This site on the bromodomain of BAZ1A (UniProt Q9NRL2) posed a problem of mixed chemistry. Exposed aromatic and aliphatic side chains lay among lysines and acids, many of them on loops with accessible backbone groups. A binder had to cover the nonpolar surface without stranding polar groups away from water.

Target sequence: GGVHELSAFEQLVVELVRHDDSWPFLKLVSKIQVPDYYDIIKKPIALNIIREKVNKCEYKLASEFIDDIELMFSNCFEYNPRNTSEAKAGTRLQAFFHIQAQKL

The starting binder was an antibody Fv: VH: QVQLVESGGGVVQPGRSLRLSCAASGFTFSSYAMHWVRQAPGKGLEWVAVISYEGSDKYSVDSVKGRFTISRDNSKNTLFLQMNSLRAEDTAVYYCARIPYYSRGTYFDPWGQGTTVTVSS VL: QSVLTQPPSVSAAPGQKVTISCSGSSSNIGNEYVSWYQQLPGTAPKLLIYENNKRPSGIPDRFSGSKSGTSTTLGITGLQTGDEADYYCATWDESLSGYVFGGGTKLTVL

The two are predicted to dock like this:
Amino acid sequence: GGVHELSAFEQLVVELVRHDDSWPFLKLVSKIQVPDYYDIIKKPIALNIIREKVNKCEYKLASEFIDDIELMFSNCFEYNPRNTSEAKAGTRLQAFFHIQAQKL
Amino acid sequence: QVQLVESGGGVVQPGRSLRLSCAASGFTFSSYAMHWVRQAPGKGLEWVAVISYEGSDKYSVDSVKGRFTISRDNSKNTLFLQMNSLRAEDTAVYYCARIPYYSRGTYFDPWGQGTTVTVSS
Amino acid sequence: QSVLTQPPSVSAAPGQKVTISCSGSSSNIGNEYVSWYQQLPGTAPKLLIYENNKRPSGIPDRFSGSKSGTSTTLGITGLQTGDEADYYCATWDESLSGYVFGGGTKLTVL
């Protein structure tokens, strides 16, 4: 897209980053802190990377942007059991994302 | 019933080697990264090393890099620390420990009882 | 010197309360979960608090944790002689790429 579409992606990413439940998603997981993460999660993604891709105009379609955000949540749920703080934060942030994504 | 029991400590001269073992029971050992943490006499706790579930990824503190090797045998539910070129400053109680959650948790539960390594001439 | 700073000792009478502070930085406490460990004399450390303020099963509610900015505090109320121990805070440090522990605080129950 155009300038208006890029602005919409940026606004949505800013809203996600500002949300209280964004803390597990702000940056990539450290391999030293969690040595098995990248053996399980093959397509790592985080909000800082998505924001950089928006800034570099790397999303050609809104669906590509939405797919990266959904991948971020999918990775969280694949790696973290449902009763963990990370999975609970993911559930709440994803619900927030679905509401905000209606504006695209 | 979750237990970690270390063994293999002893008194050795500088420059010698020791191999520590940690026997695990009461949980699925192969599902957890495992750690070594040490405590010098009268001092605090120092993280030493971590090994991934399958043993393919290993990290250690700079002071032991090149001298200590963490390893595991999942078929025997056993964690190891091979300590080469031991120095006086390696004198400590060595604990094995588990981190029970995979994500950004930074807590160790449980800990073993520890095994004592004394390096002196 | 420890990356995380704790007072070397604290003391209080049975039945009283005490707090133990732990100070760090944005590379550790400021952006990472904190845990606390109790080490009774001659024994291994035992998990007391995780994820800043949560207690594992079997830890009584007179033990509490809190975090504000780059500092964390362990609170112990209703002190018992059996609480006499060393207490350690711990967290991940992003700039060092490693787990770090405080220097420890010796609690004496008088």
């Amino acid at each position: 897209g155009g300038v208006h579409e890029l602005s919409a992606f940026e606004q949505l990413v800013v809203e996600l980053v500002r949300h209280d439940d964004s803390w597990p998603f702000l940056k990539l997981v450290s391999k030293i802190q969690v040595p098995d993460y990248y053996d399980i999660i093959k397509k790592p993604i985080a909000l800082n990377i998505i924001r950089e891709k928006v800034n570099k105009c790397e999303y050609k379609l809104a669906s590509e942007f939405i797919d990266d955000i959904e991948l971020m949540f999918s990775n969280c749920f694949e790696y973290n059991p449902r009763n963990t703080s990370e999975a609970k934060a993911g559930t709440r942030l994803q619900a927030f994302f679905h509401i905000q994504a209606q504006k695209l | 019933q979750v237990q970690l029991v270390e063994s293999g400590g002893g008194v050795v001269q500088p420059g010698r080697s020791l191999r520590l073992s940690c026997a695990a029971s009461g949980f699925t050992f192969s599902s957890y990264a495992m750690h070594w943490v040490r405590q010098a006499p009268g001092k605090g706790l120092e993280w030493v090393a971590v090994i991934s579930y399958e043993g393919s990824d290993k990290y250690s503190v700079d002071s032991v890099k090149g001298r200590f090797t963490i390893s595991r045998d999942n078929s025997k539910n056993t964690l190891f620390l091979q300590m080469n070129s031991l120095r006086a400053e390696d004198t400590a109680v060595y604990y094995c420990a588990r981190i029970p959650y995979y994500s950004r948790g930074t807590y160790f539960d449980p800990w073993g009882q520890g095994t004592t390594v004394t390096v002196s001439s | 010197q420890s990356v995380l700073t704790q007072p070397p000792s604290v003391s209080a009478a049975p039945g009283q309360k005490v707090t133990i502070s732990c100070s760090g930085s944005s590379s550790n406490i400021g952006n990472e979960y904190v845990s606390w460990y109790q080490q009774l004399p001659g024994t291994a450390p035992k998990l007391l608090i995780y994820e800043n303020n949560k207690r594992p099963s079997g830890i009584p509610d007179r033990f509490s944790g809190s975090k504000s900015g780059t500092s964390t505090t362990l609170g112990i109320t209703g002190l018992q002689t059996g609480d006499e121990a060393d207490y350690y805070c711990a967290t991940w440090d992003e700039s060092l790429s490693g787990y770090v522990f405080g220097g420890g605080t010796k609690l004496t129950v008088l």

All structures and binding effects described here came from computation, and none was measured. The prefixes H: and L: mark the binder's heavy and light chains, and unprefixed residues belong to the target. Numbering runs sequentially along each chain and follows no antibody scheme. Each variant was made from, and compared with, the best design so far, called the baseline.

At the start, CDR-H2 lay against K31, I32, P35 and D36, while CDR-H3 reached E86. The light chain met W23, K27, S85 and the loop around Q33.

## Variant 1: H:I99Y/L:E94D

The H:I99Y/L:E94D variant was predicted to bind the target less avidly than the baseline. In CDR-H3, H:I99 had made no lasting contact, whereas the tyrosine hydrogen-bonded to the backbone of Q33. In CDR-L3, the shorter L:D94 kept the salt bridge to K27. These contacts did not explain the loss, although a bulky ring at the base of CDR-H3 might have strained the loop. Neither change was kept.

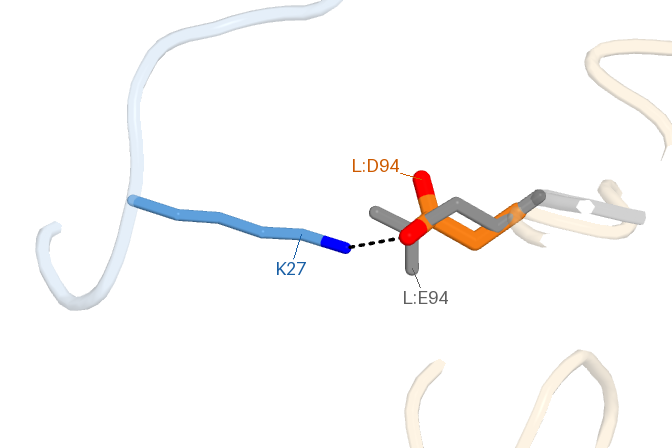
L:E94D is shown beside K27, with the old side chain in gray, the new one in orange and the target in blue. Only one of the repeated predictions is pictured each time, with dashes for its possible hydrogen bonds; only those that persist from model to model count as bonds in the text.

## Variant 2: H:Y102W/L:E94D

Introducing H:Y102W/L:E94D was expected to leave binding about the same. H:Y102 in CDR-H3 had only grazed Y79 and P81, and the larger tryptophan rested against P81 and T84. L:D94 again paired with K27. Nearby, H:Y101 gained contact with D36 and I40, but H:S52 left P35, so gains and losses may have cancelled. The starting design remained the baseline.

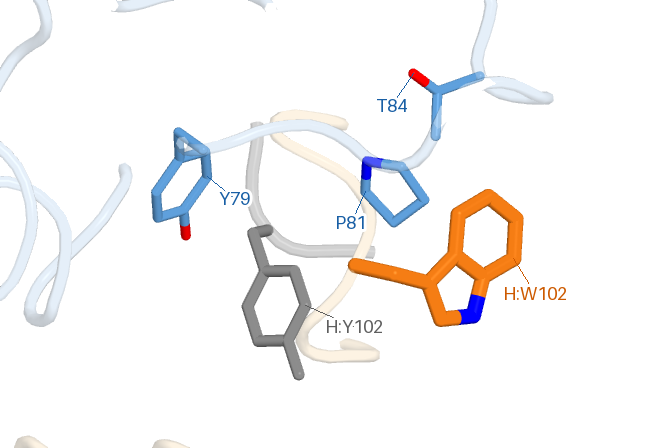
H:Y102W is shown with Y79, P81 and T84.

## Variant 3: H:Y102L/L:E94D

No appreciable effect on affinity was expected from H:Y102L/L:E94D. The leucine made a backbone hydrogen bond to Y79, and the light chain's bridge to K27 persisted. Tyrosine, tryptophan and leucine had now fared similarly at H:102, suggesting that this position did not need an aromatic ring. The baseline was unchanged.

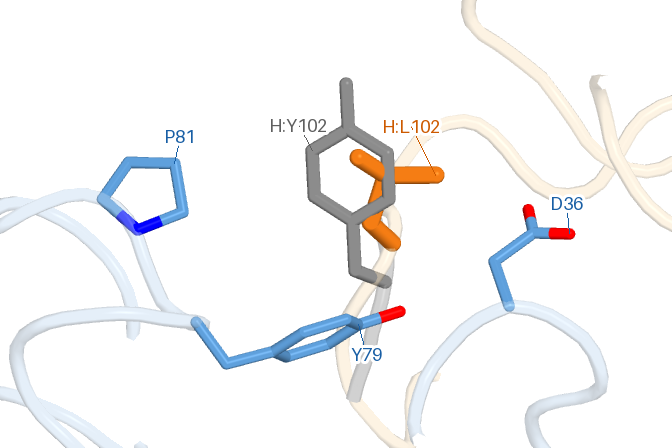
H:Y102L is shown with D36, Y79 and P81.

## Variant 4: H:R104M/L:E94D

With H:R104M/L:E94D, predicted binding improved. H:R104 in CDR-H3 had offered only a backbone hydrogen bond to E86, but methionine settled among V29, Y37, Y79 and E86. A flexible, uncharged side chain plausibly suited this largely nonpolar pocket. L:D94 also lay against K27 while keeping its salt bridge.

Because L:E94D had appeared in earlier variants without a gain, methionine was the likelier cause, though it was not tested alone here. Both changes entered the baseline.

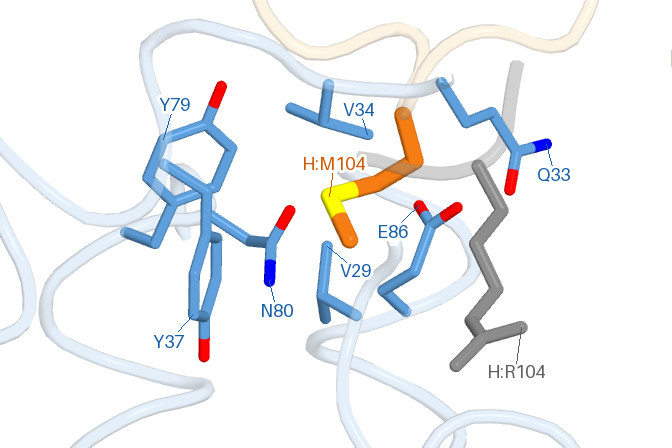
H:R104M is shown among target residues including V29, Y37, Y79 and E86.

## Variant 5: H:E54S/H:S56K/H:Y101S

The H:E54S/H:S56K/H:Y101S variant was predicted to bind about as well as the baseline. Neither CDR-H2 position had engaged the target steadily before. Now H:S54 brushed D36 and D39, and H:K56 formed a salt bridge with D39. In CDR-H3, H:S101 skimmed Y79 just as the tyrosine had.

Adding positive charge near an acidic patch looks attractive, but exposed ion pairs compete with water and often yield little. These changes were set aside.

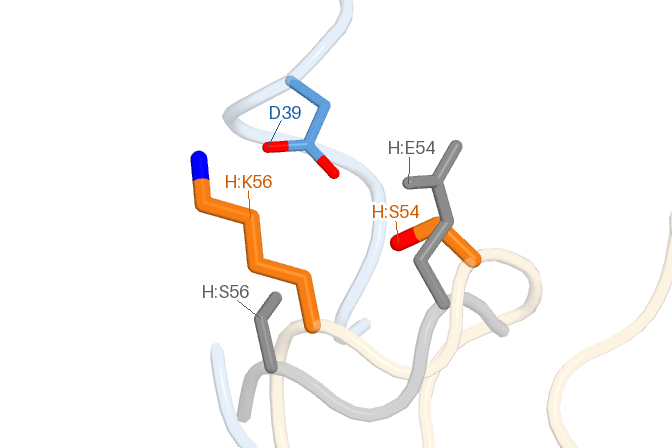
H:E54S and H:S56K are shown with D39.

## Variant 6: H:M104L

Introducing H:M104L was predicted to lower binding. Leucine stayed against E86 and made a backbone hydrogen bond to Q33, but it lost methionine's contacts with V29, Y37 and Y79. As a single change, it indicated that hydrophobicity alone was insufficient here. The shorter, branched side chain probably could not follow methionine's path, and H:M104 was retained.

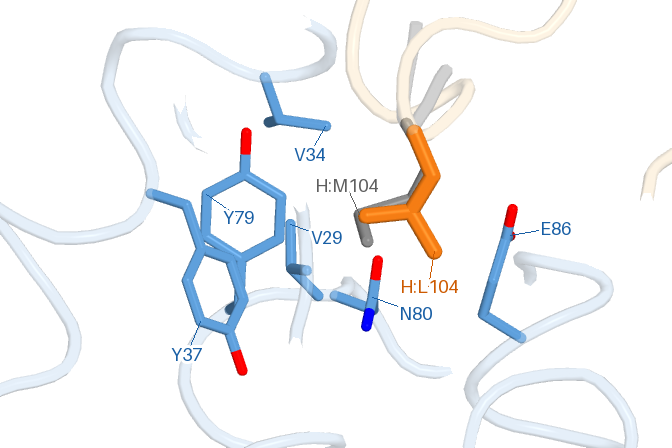
H:M104L is shown among target residues including V29, Y37, Y79 and E86.

## Variant 7: H:I99K/H:M104R

The computed effect of H:I99K/H:M104R on affinity was strongly detrimental. The changes put one positive charge where isoleucine had made no steady contact and another where methionine had occupied the pocket. No reliable binding arrangement emerged, so the new contacts could not be interpreted or the loss assigned to either residue. The variant was discarded.

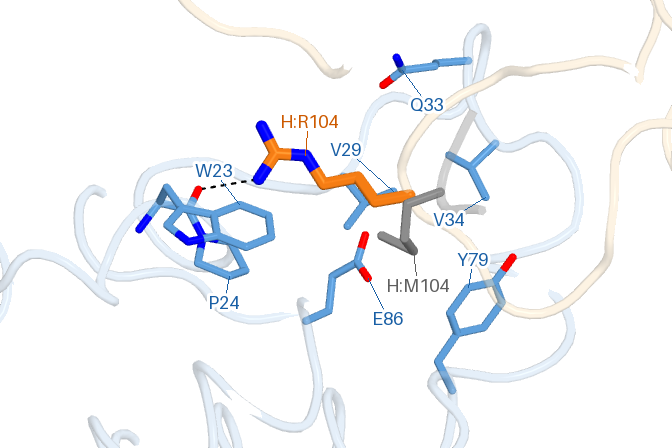
H:M104R is shown with target residues including W23, V29, Y79 and E86.

## Variant 8: H:I99Q/H:M104R

With H:I99Q/H:M104R, modelled binding weakened sharply. Methionine's packing was again sacrificed, and the placement of the antibody was again too uncertain to read. Glutamine is neutral, so extra charge at H:99 could not account for both losses. Isoleucine may have helped support the loop in this baseline, but the accompanying arginine prevented a clean test. Both changes were dropped.

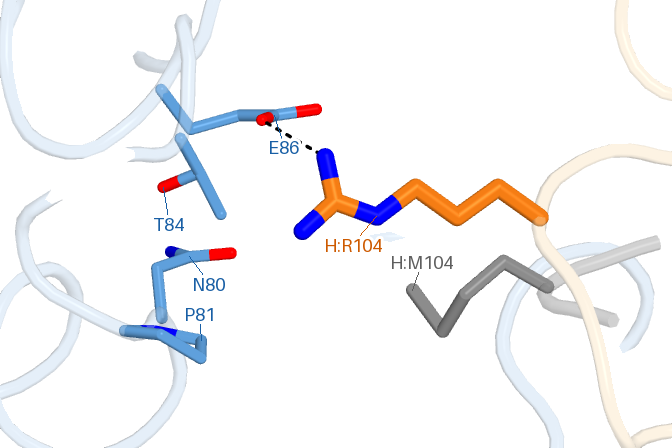
H:M104R is shown with N80, P81, T84 and E86, with the old binder overlaid on the new pose.

## Variant 9: H:S56K/H:Y101S/L:Y33F

The H:S56K/H:Y101S/L:Y33F variant was predicted to bind more avidly than the baseline. In CDR-L1, phenylalanine lay against W23 as tyrosine had. H:K56 came just within reach of D39, H:S101 gave up a marginal contact with Y79, and H:M104 also lost its packing against Y79.

The contacts offered no clear explanation for the gain. Variant 5 had shared both heavy-chain changes, which pointed toward L:Y33F, perhaps because a ring without a hydroxyl was easier to bury. That variant had also carried H:E54S, however, so the comparison was imperfect. All three changes were carried forward.

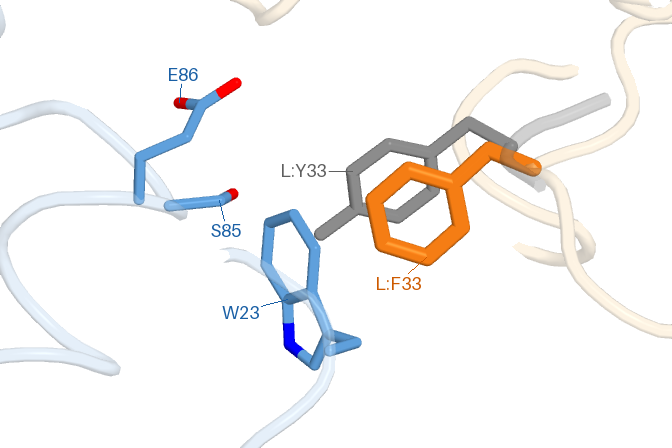
L:Y33F is shown with W23, S85 and E86.

## Variant 10: L:S97D

Introducing L:S97D was expected to leave binding essentially unchanged. The CDR-L3 serine had scarcely reached I32, whereas aspartate pressed against it and hydrogen-bonded to S30. H:W47 also met I32, and H:K56 bridged to D39. The cost of partly dehydrating a carboxylate may have offset these additions, a reminder that more contacts need not mean a better design. The change was not adopted here.

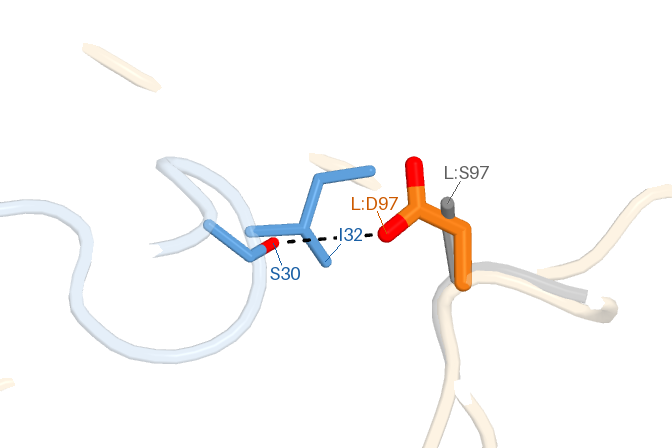
L:S97D is shown with S30 and I32.

## Variant 11: H:M104S

The predicted effect of H:M104S on affinity was detrimental. In this baseline, methionine lay against E86 and made backbone hydrogen bonds to Q33 and E86. Serine managed only glancing contact with T84 and E86. H:Y102 also shifted from P81 toward Q33, V34 and P35, and L:K54 lost its hydrogen bond to S85. A long side chain at H:104 therefore seemed to help position the surrounding interface, and methionine stayed.

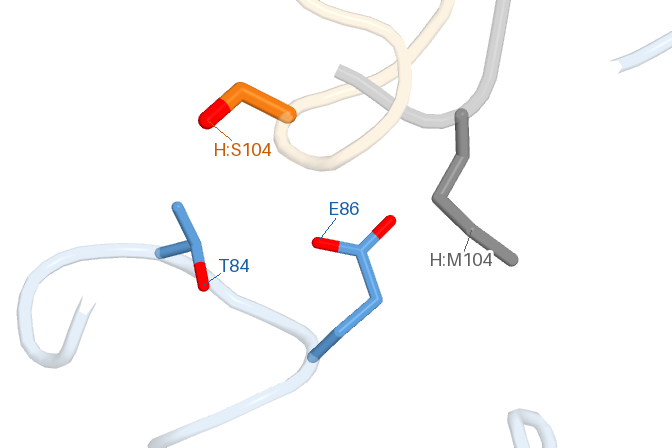
H:M104S is shown with T84 and E86, with the old binder overlaid on the new pose.

## Variant 12: L:G98A

With L:G98A, computed binding held steady. Neither glycine nor alanine at this CDR-L3 position made lasting contact with the target. Hydrogen bonds appeared elsewhere, from the heavy chain to D36, N80 and E86, without a net benefit. The added methyl group was apparently tolerated, but the baseline kept glycine.

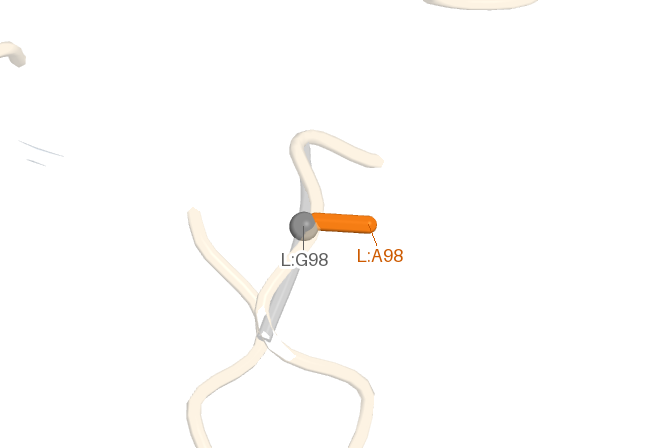
L:G98A is shown with no target residue close enough to be drawn.

## Variant 13: H:S101Y/H:M104R/L:F33Y

The H:S101Y/H:M104R/L:F33Y variant was predicted to bind less avidly than the baseline. All three changes restored starting residues. H:Y101 grazed T84, where serine had made no steady contact, and L:Y33 still covered W23. H:R104 kept the backbone bond to E86 but lost methionine's packing there and the bond to Q33, while bringing its charge near K27. Uncompensated repulsion may have contributed, though the reversions could not be separated. None was kept.

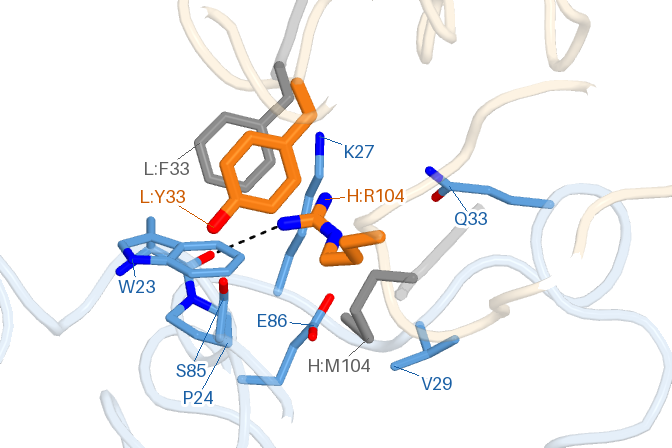
H:M104R and L:F33Y are shown with target residues including W23, K27, Q33 and E86.

## Variant 14: H:I99K/H:M104R/H:G105A/L:S97D

Introducing H:I99K/H:M104R/H:G105A/L:S97D was predicted to leave binding near the baseline level. Arginine still sat close to the charge of K27, but it now lay against W23, P24 and E86 and hydrogen-bonded to the backbones of P24 and K27. H:K99 gained a bond to the Q33 backbone, while H:A105 in CDR-H3, like glycine, touched the target only lightly. L:D97 engaged S30 and I32, and H:D57 lost its salt bridge with K31.

The pair H:I99K/H:M104R had fared very poorly in variant 7, so its surroundings evidently mattered. Alanine restricts the backbone more than glycine does and might have steered the arginine, but L:S97D and the newer baseline also differed. The variant was not adopted.

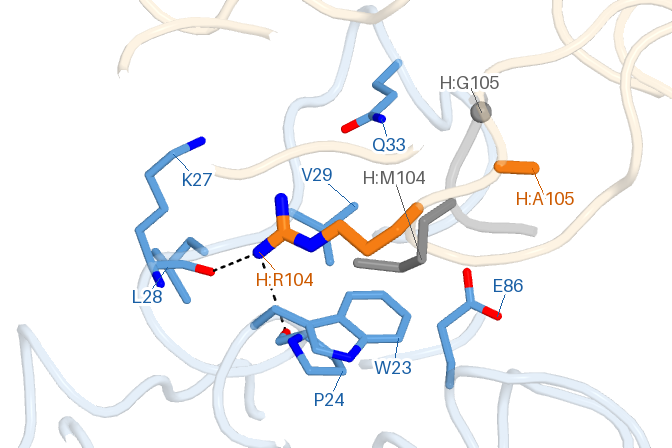
H:M104R and H:G105A are shown with target residues including W23, P24, K27 and E86.

## Variant 15: H:D57E/H:M104R/H:G105A/L:S97D

The expected effect of H:D57E/H:M104R/H:G105A/L:S97D on affinity was beneficial. In CDR-H2, H:D57 had bridged to K31 while lying near the like charge of D39. The longer glutamate gave up both interactions and rested on P35. H:R104 preserved methionine's contacts with E86, reached W23 and bonded to the K27 backbone despite the neighbouring positive charge. H:A105 now supplied a backbone bond to Q33, L:D97 lay against I32, and H:S103 gained a backbone bond to N80.

This variant differed from variant 14 both in keeping H:I99 and in carrying H:E57, so no single residue earned the credit. All four changes were kept.

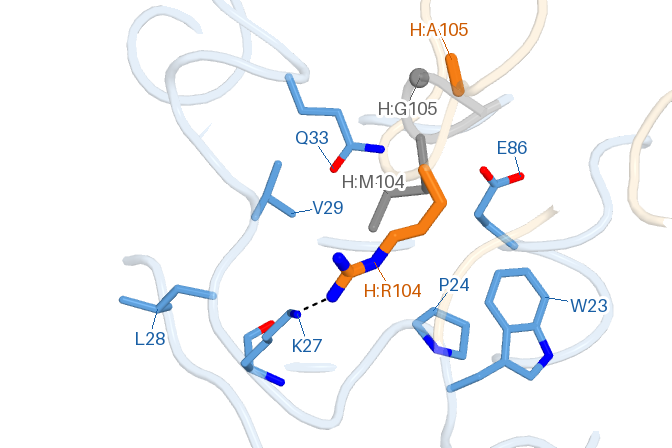
H:M104R and H:G105A are shown with target residues including W23, K27, Q33 and E86.

## The final design and its lessons

Variant 15 was the best design overall, with a confidently modelled interface and far better predicted binding than the start. It carried H:S56K/H:D57E/H:Y101S/H:G105A and L:Y33F/L:E94D/L:S97D, with H:104 back at its original arginine.

Final sequence: VH: QVQLVESGGGVVQPGRSLRLSCAASGFTFSSYAMHWVRQAPGKGLEWVAVISYEGKEKYSVDSVKGRFTISRDNSKNTLFLQMNSLRAEDTAVYYCARIPSYSRATYFDPWGQGTTVTVSS VL: QSVLTQPPSVSAAPGQKVTISCSGSSSNIGNEFVSWYQQLPGTAPKLLIYENNKRPSGIPDRFSGSKSGTSTTLGITGLQTGDEADYYCATWDDSLDGYVFGGGTKLTVL

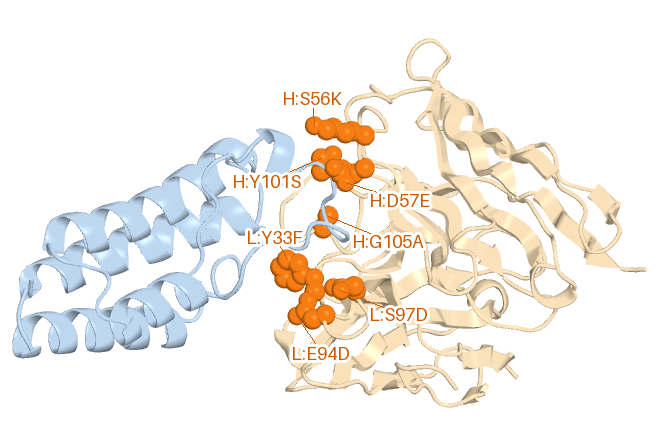
The final complex is shown with the target in pale blue, the binder in pale orange and the side chains that differ from the start as orange spheres.

The predictions favored a binder that covered the target's exposed nonpolar surface with rings: L:F33 on W23, L:W92 and H:Y59 around I32, and H:Y102 on P81, where tryptophan or leucine also seemed acceptable. Smaller residues at H:33, H:50 and H:52 cradled P35. Hydrogen bonds tied H:Y53 to D36 and Y79, H:S103 to N80, H:A105 and L:Y99 to Q33, and L:E51 and L:K54 to S85. Acids at L:32 and L:94 faced K27, and H:K56 faced D39.

At H:104 the predictions favored a long, flexible side chain, either methionine or an arginine whose surroundings let it lie against W23 and bond to the target's backbone. They argued against leucine or serine there, and for keeping isoleucine at H:99, since no variant that replaced it improved. They gave little reward for simply adding exposed salt bridges or hydrogen bonds, and appeared to depend more on how well CDR-H3 was seated against the target.